# Edits to a minibinder against a Bartonella integral membrane protein

Target, an integral membrane protein from Bartonella: MFYCRDRFCKIGLENVKKHEGLFQQTRQKKLKVFLLNVLILFLCTEYVRADFRVCNMTQKTVGIALGYRIPSDWMSEGWWVVPPTMCKTLIDGPLSSRFYYLYAEDAQKKGSWVGSVTMCVKDSKFVIEGVHDCFARGFQKATFEEIDTGDQTSWMVQLIDRPFLNNSVSKSPNTSEASP

Starting minibinder, 64 residues: DPELRRLARDFRRASRAVREFFRQNYPGVPEGQAARLFALRSNLTLRRVEYFLYLDRKEEEAQQ

All structures here are modeled, and every effect on binding is computed rather than measured.

## Ser42Ile, Leu46Thr and Phe52Tyr

The binder variant combining Ser42Ile, Leu46Thr and Phe52Tyr is predicted to bind far worse than its parent, the starting design. On the parent's second helix, Ser42 grazes target Ala107, Leu46 rests against it, and Phe52 lies across target Trp79, Val81, Ser124 and Lys125. The variant cannot be placed reliably, and no single edit can be blamed.

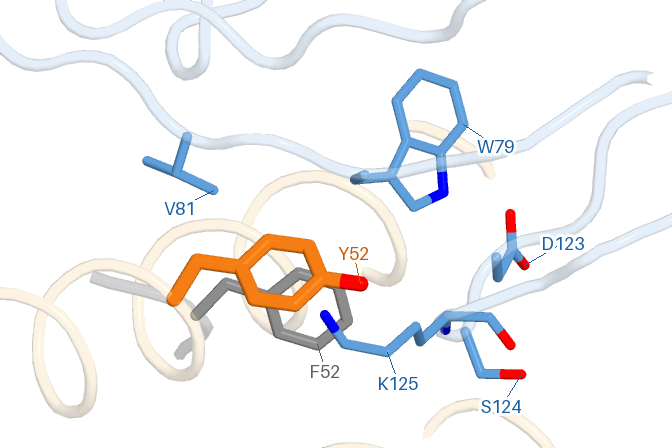
Phe52Tyr beside target Trp79, Val81 and Lys125, with the old side chain gray, the new one orange and target residues blue. These views use one predicted model apiece and draw its polar contacts as dashes; the discussion ignores those that don't recur across predictions.

## Arg48Lys

Arg48Lys scores far below the parent. Binder Arg48, on helix 2, lies against target Trp79, forms salt bridges with Glu105 and Asp123, and hydrogen-bonds to the Asp123 backbone. Lysine keeps the charge but yields no dependable complex, suggesting that the reach and multiple hydrogen-bond donors of arginine matter.

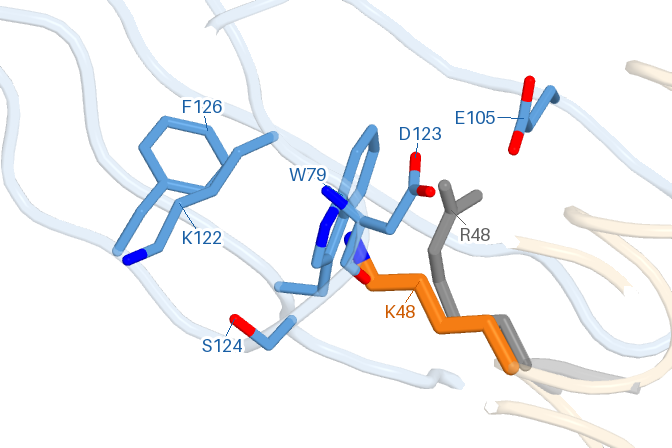
Arg48Lys overlaid on the parent's pose, near target Trp79, Glu105 and Asp123.

## Leu46Ile

With Leu46Ile, predicted binding is weaker. Both side chains rest on target Ala107, so the contacts do not explain the loss. One possibility is that isoleucine, which branches next to the backbone, suits this helical position less well.

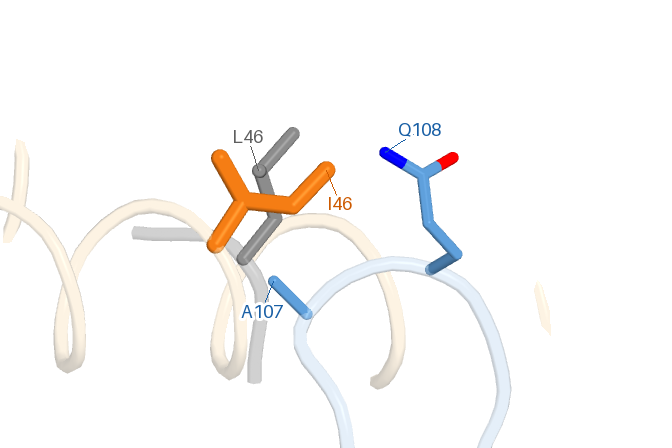
Leu46Ile beside target Ala107 and Gln108.

## Phe22Ala

Phe22Ala is strongly disfavored by the calculation. Binder Phe22, on helix 1, only brushes target Gln140, which hardly explains why the variant's placement becomes uncertain. The aromatic ring may instead support the binder's own fold.

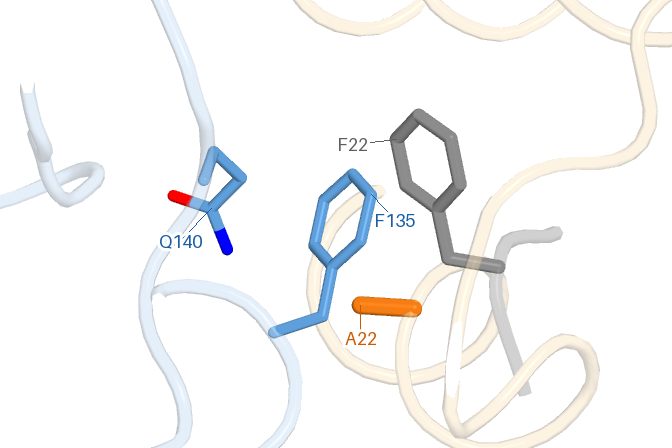
Phe22Ala with target Phe135 and Gln140.

## Arg48His

The Arg48His variant is predicted to bind much worse. No convincing arrangement replaces the arginine's contacts with target Trp79, Glu105 and Asp123. Histidine is shorter and mostly neutral, so it probably cannot bridge the two acidic residues.

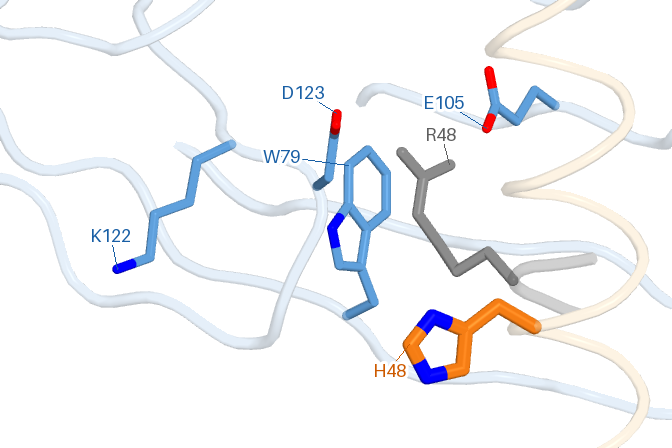
Arg48His superposed on the parent's pose, with target Trp79, Glu105 and Asp123.

## Ser15Ile

Predicted binding is far weaker with Ser15Ile. Binder Ser15, on helix 1, sits against target Asp123 and hydrogen-bonds to it, whereas the variant has no well-defined docking. Isoleucine removes the hydroxyl and likely crowds the carboxylate with nonpolar bulk.

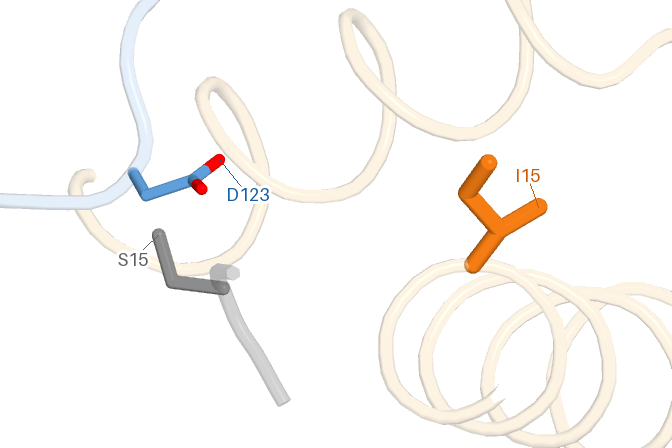
Ser15Ile overlaid on the parent's pose, beside target Asp123.

## Val49Ile

Val49Ile scores above the parent. Binder Val49, on helix 2, touches target Thr61, and isoleucine keeps that contact while also reaching Val62 and Val81. The extra carbon appears to fill space over a largely nonpolar patch. This variant becomes the parent.

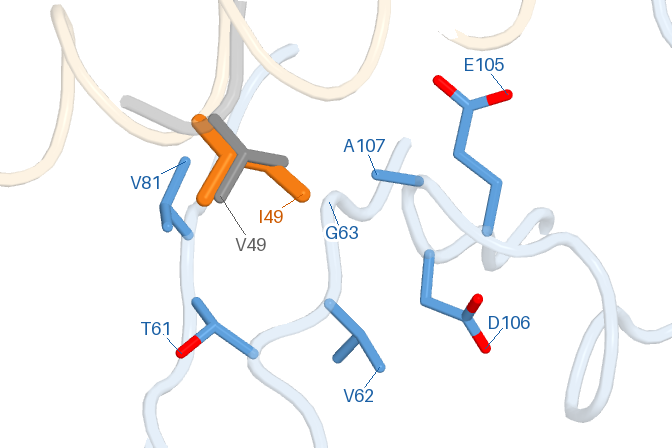
Val49Ile among target Thr61, Val62 and Val81.

## Thr45His

The calculation strongly disfavors Thr45His. Binder Thr45, on helix 2, hydrogen-bonds to target Glu105 and fits against Glu105, Asp106 and Ala107. With histidine the binding mode is unresolved, perhaps because a broad, rigid ring does not fit this spot.

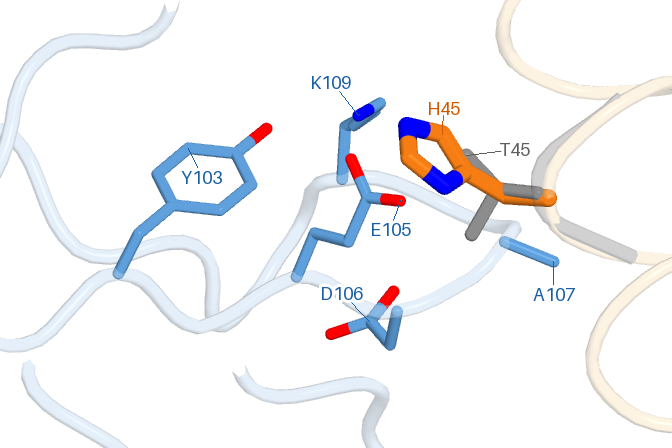
Thr45His superposed on the parent's pose, near target Glu105, Asp106 and Ala107.

## Ser42Gly, Arg48Glu and Ile49Trp

Together, Ser42Gly, Arg48Glu and Ile49Trp score far below the parent, and no reliable complex emerges. Glutamate would face target Glu105 and Asp123 with a like charge, and tryptophan may overfill the patch at target Thr61, Val62 and Val81. Glycine may loosen the helix where serine skims target Ala107 and Lys109. These effects cannot be separated.

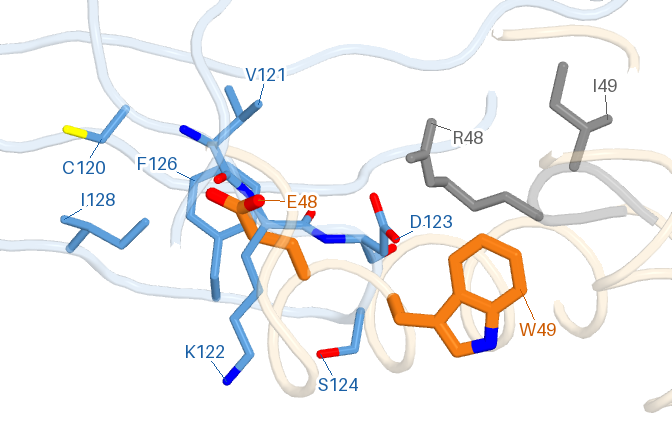
Ile49Trp and Arg48Glu overlaid on the parent's pose, with target Lys122, Asp123 and Ser124.

## Thr45Ile

Thr45Ile is predicted to bind better than the parent. Isoleucine gives up the hydrogen bond to target Glu105 but still lies against Glu105, Asp106 and Ala107. It shares threonine's branched shape and adds nonpolar surface, so a close fit seems to matter more here than the hydroxyl. The edit joins Val49Ile in the parent.

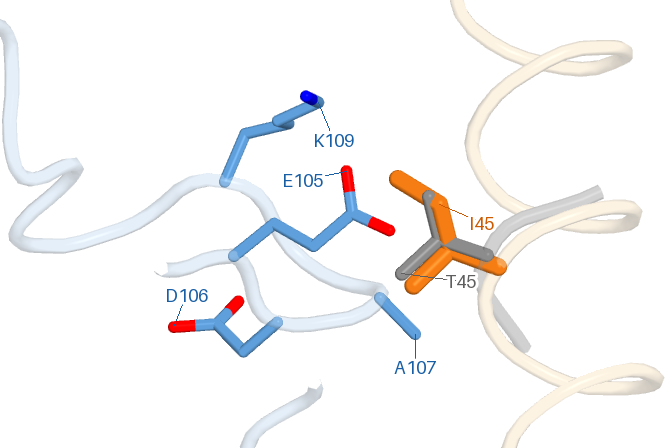
Thr45Ile beside target Glu105, Asp106 and Ala107.

## Phe11Trp, Phe52Glu and Asp56Asn

With Phe11Trp, Phe52Glu and Asp56Asn, predicted binding is much weaker. In the parent, Phe11 on helix 1 meets target Asp123 and Ser124, Phe52 covers target Trp79, Val81 and Lys125, and Asp56 on helix 2 pairs with target Lys88. The variant's position is uncertain. A larger ring, a charge on a nonpolar patch and a lost salt bridge could each contribute.

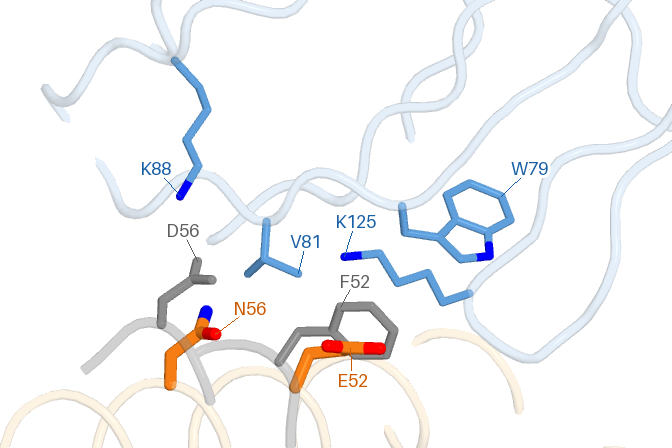
Phe52Glu and Asp56Asn with target Trp79, Val81, Lys88 and Lys125.

## Ser42Arg, Leu44Pro and Phe52Leu

The combination of Ser42Arg, Leu44Pro and Phe52Leu is heavily disfavored and gives no trustworthy docking. In this parent, Ser42 hydrogen-bonds to the backbone of target Ala107, and Leu44 leans on target Asp123. Proline likely distorts helix 2, although a bulky arginine or the loss of the ring over target Trp79 could also be responsible.

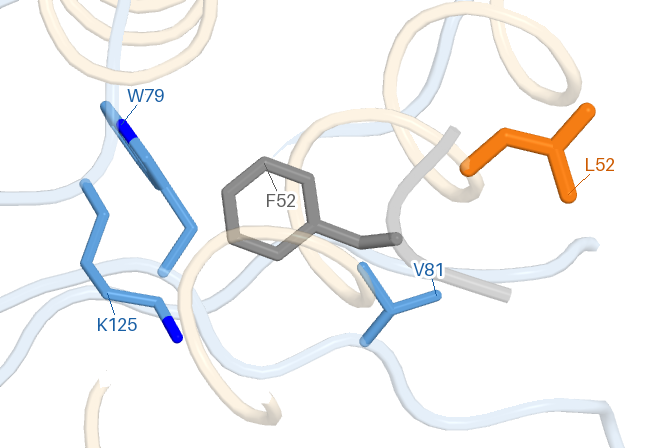
Phe52Leu superposed on the parent's pose, near target Trp79, Val81 and Lys125.

## Phe22Tyr

Phe22Tyr scores about level with the parent. Binder Phe22 now has no consistent target contact, and tyrosine only grazes target Gln140. Set beside the alanine variant, this fits a structural role for the ring, with little effect from a hydroxyl. The edit is not retained.

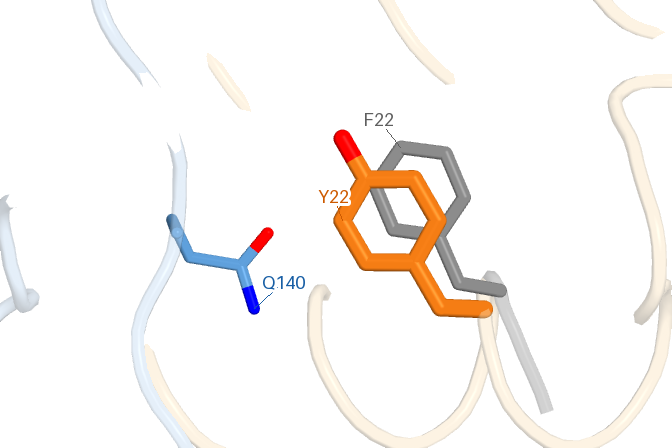
Phe22Tyr beside target Gln140.

## Ala35Glu, Leu37Tyr and Leu46Ala

With Ala35Glu, Leu37Tyr and Leu46Ala, all on helix 2, predicted binding is stronger. Glu35 forms a salt bridge with target Lys109, where alanine has no lasting contact. Neither residue at position 37 steadily engages the target, and Ala46 keeps only a trace of leucine's contact with target Ala107.

Elsewhere, binder Arg19 gains a salt bridge to target Asp123 and contact with Gln140, and binder Arg41 pairs with target Glu105. Binder Arg48 loses its salt bridge to Asp123. The redistributed charge pairs may underlie the gain, but no edit is tested alone. All three pass into the parent.

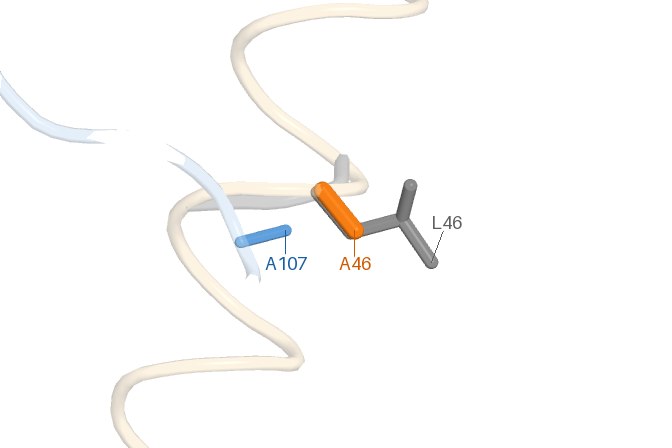
Leu46Ala beside target Ala107.

## Phe11Tyr

The Phe11Tyr variant is predicted to bind far worse. Phenylalanine touches target Asp123 and Ser124, whereas tyrosine keeps only Asp123 and hydrogen-bonds to its backbone. Binder Arg48 regains its salt bridge to Asp123, but binder Arg19, Arg41 and Leu44 lose contacts with target Gln140, Glu105 and Asp123, respectively. Accommodating the hydroxyl seems to shift the interface at a cost greater than the new bonds repay.

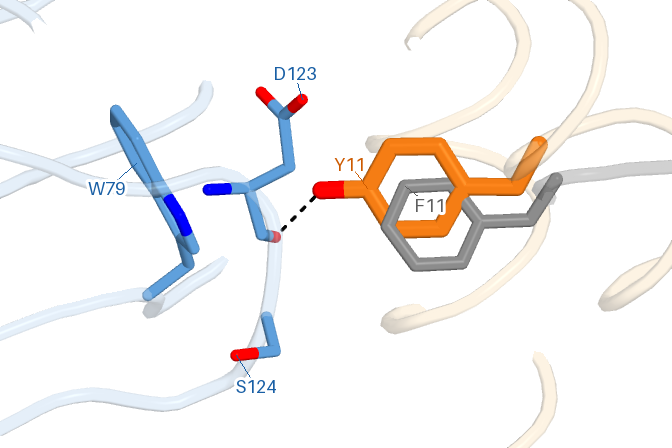
Phe11Tyr with target Trp79, Asp123 and Ser124.

## Arg9Glu, Arg19Ile and Ile45Thr

Combining Arg9Glu, Arg19Ile and Ile45Thr gives a variant that scores far below the parent. On helix 1, position 9 has no steady target contact either way, and Ile19 loses arginine's hold on target Asp123 and Gln140. Thr45 restores the hydrogen bond to target Glu105 but leaves Asp106.

Binder Arg41 also loses its salt bridge, and binder Arg48 trades its bond to the Asp123 backbone for one to the side chain. Reversing a favored edit and removing Arg19 plausibly both contribute.

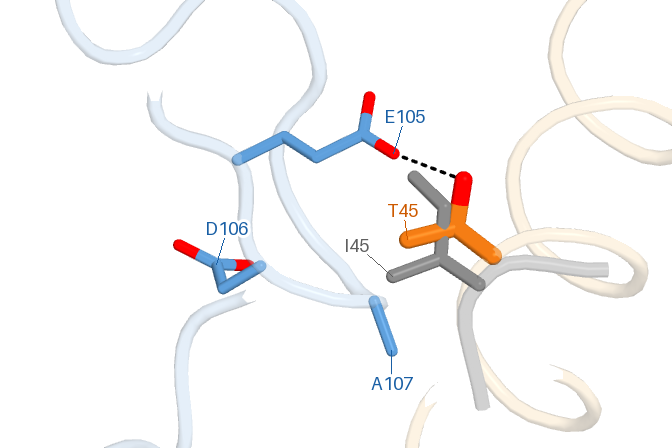
Ile45Thr beside target Glu105, Asp106 and Ala107.

## Arg48Gln

Predicted binding is much weaker with Arg48Gln. The parent's arginine contacts target Trp79, Glu105 and the Asp123 backbone, while the variant has no clear bound position. Glutamine can donate hydrogen bonds but probably lacks the necessary length and charge.

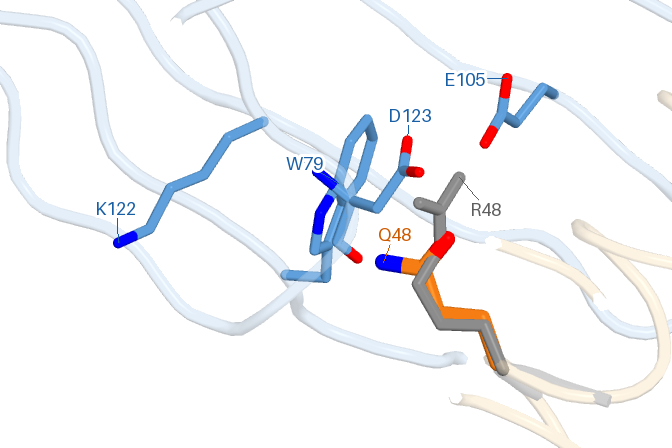
Arg48Gln overlaid on the parent's pose, near target Trp79, Glu105 and Asp123.

## Pro27Phe, Arg48His and Phe52Tyr

Pro27Phe, Arg48His and Phe52Tyr together are strongly disfavored, and the complex is poorly defined. Binder Pro27 lies in a loop without consistent target contact, whereas Arg48 and Phe52 both rest on target Trp79. Arg48His alone is highly unfavorable in the starting design and may suffice here, leaving the other edits' effects unknown.

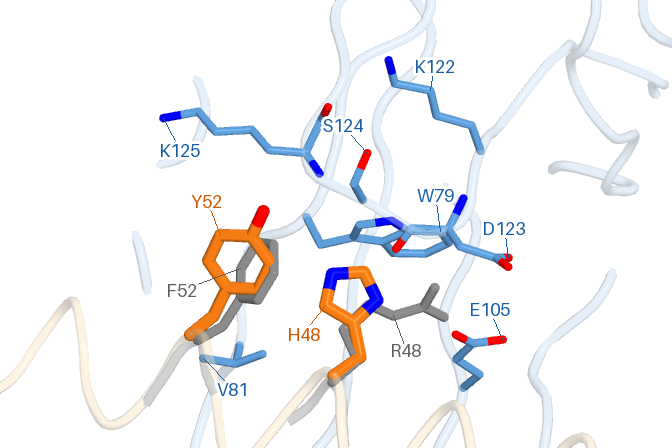
Phe52Tyr and Arg48His superposed on the parent's pose, with target Trp79, Val81, Glu105 and Asp123.

## The resulting design

The best design carries Ala35Glu, Leu37Tyr, Thr45Ile, Leu46Ala and Val49Ile. It is predicted to bind far better than the starting design, with a confidently modeled interface.

Its sequence: DPELRRLARDFRRASRAVREFFRQNYPGVPEGQAERYFALRSNLIARRIEYFLYLDRKEEEAQQ

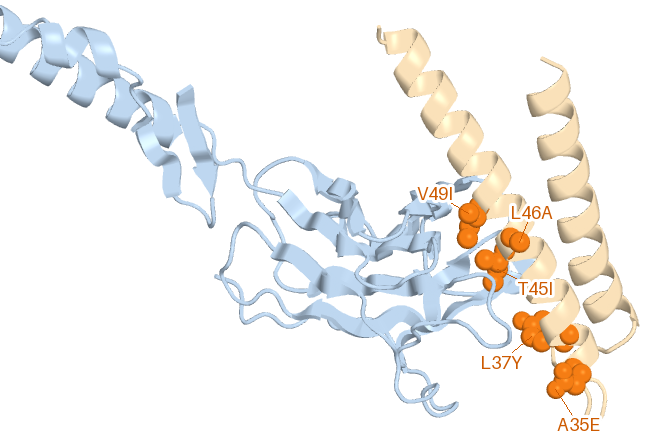
The final complex, with the target pale blue, the binder pale orange and side chains that differ from the start as orange spheres.

## What the predictions favor

The predictions favor a binder that surrounds target Glu105 and Asp123 with positive charge and hydrogen-bond donors. Binder Arg48 is central, since lysine, histidine and glutamine each score far lower. Binder Arg19 and Arg41 add salt bridges, and the small, polar Ser15 bonds to Asp123. Binder Glu35 and Asp56 pair with target Lys109 and Lys88, though neither is tested alone.

Nonpolar fit also counts. Isoleucine is favored at binder position 45, against target Glu105 to Ala107, and at 49, against target Thr61. Phenylalanine is preferred over tyrosine at binder position 11. Binder Phe52 covers target Trp79 and Val81, and every variant replacing it scores far lower, although each carries other edits.

The calculations argue against replacing Arg48, placing isoleucine at binder positions 15 or 46, introducing histidine at 45, or removing the aromatic ring at 22, even though that ring scarcely meets the target.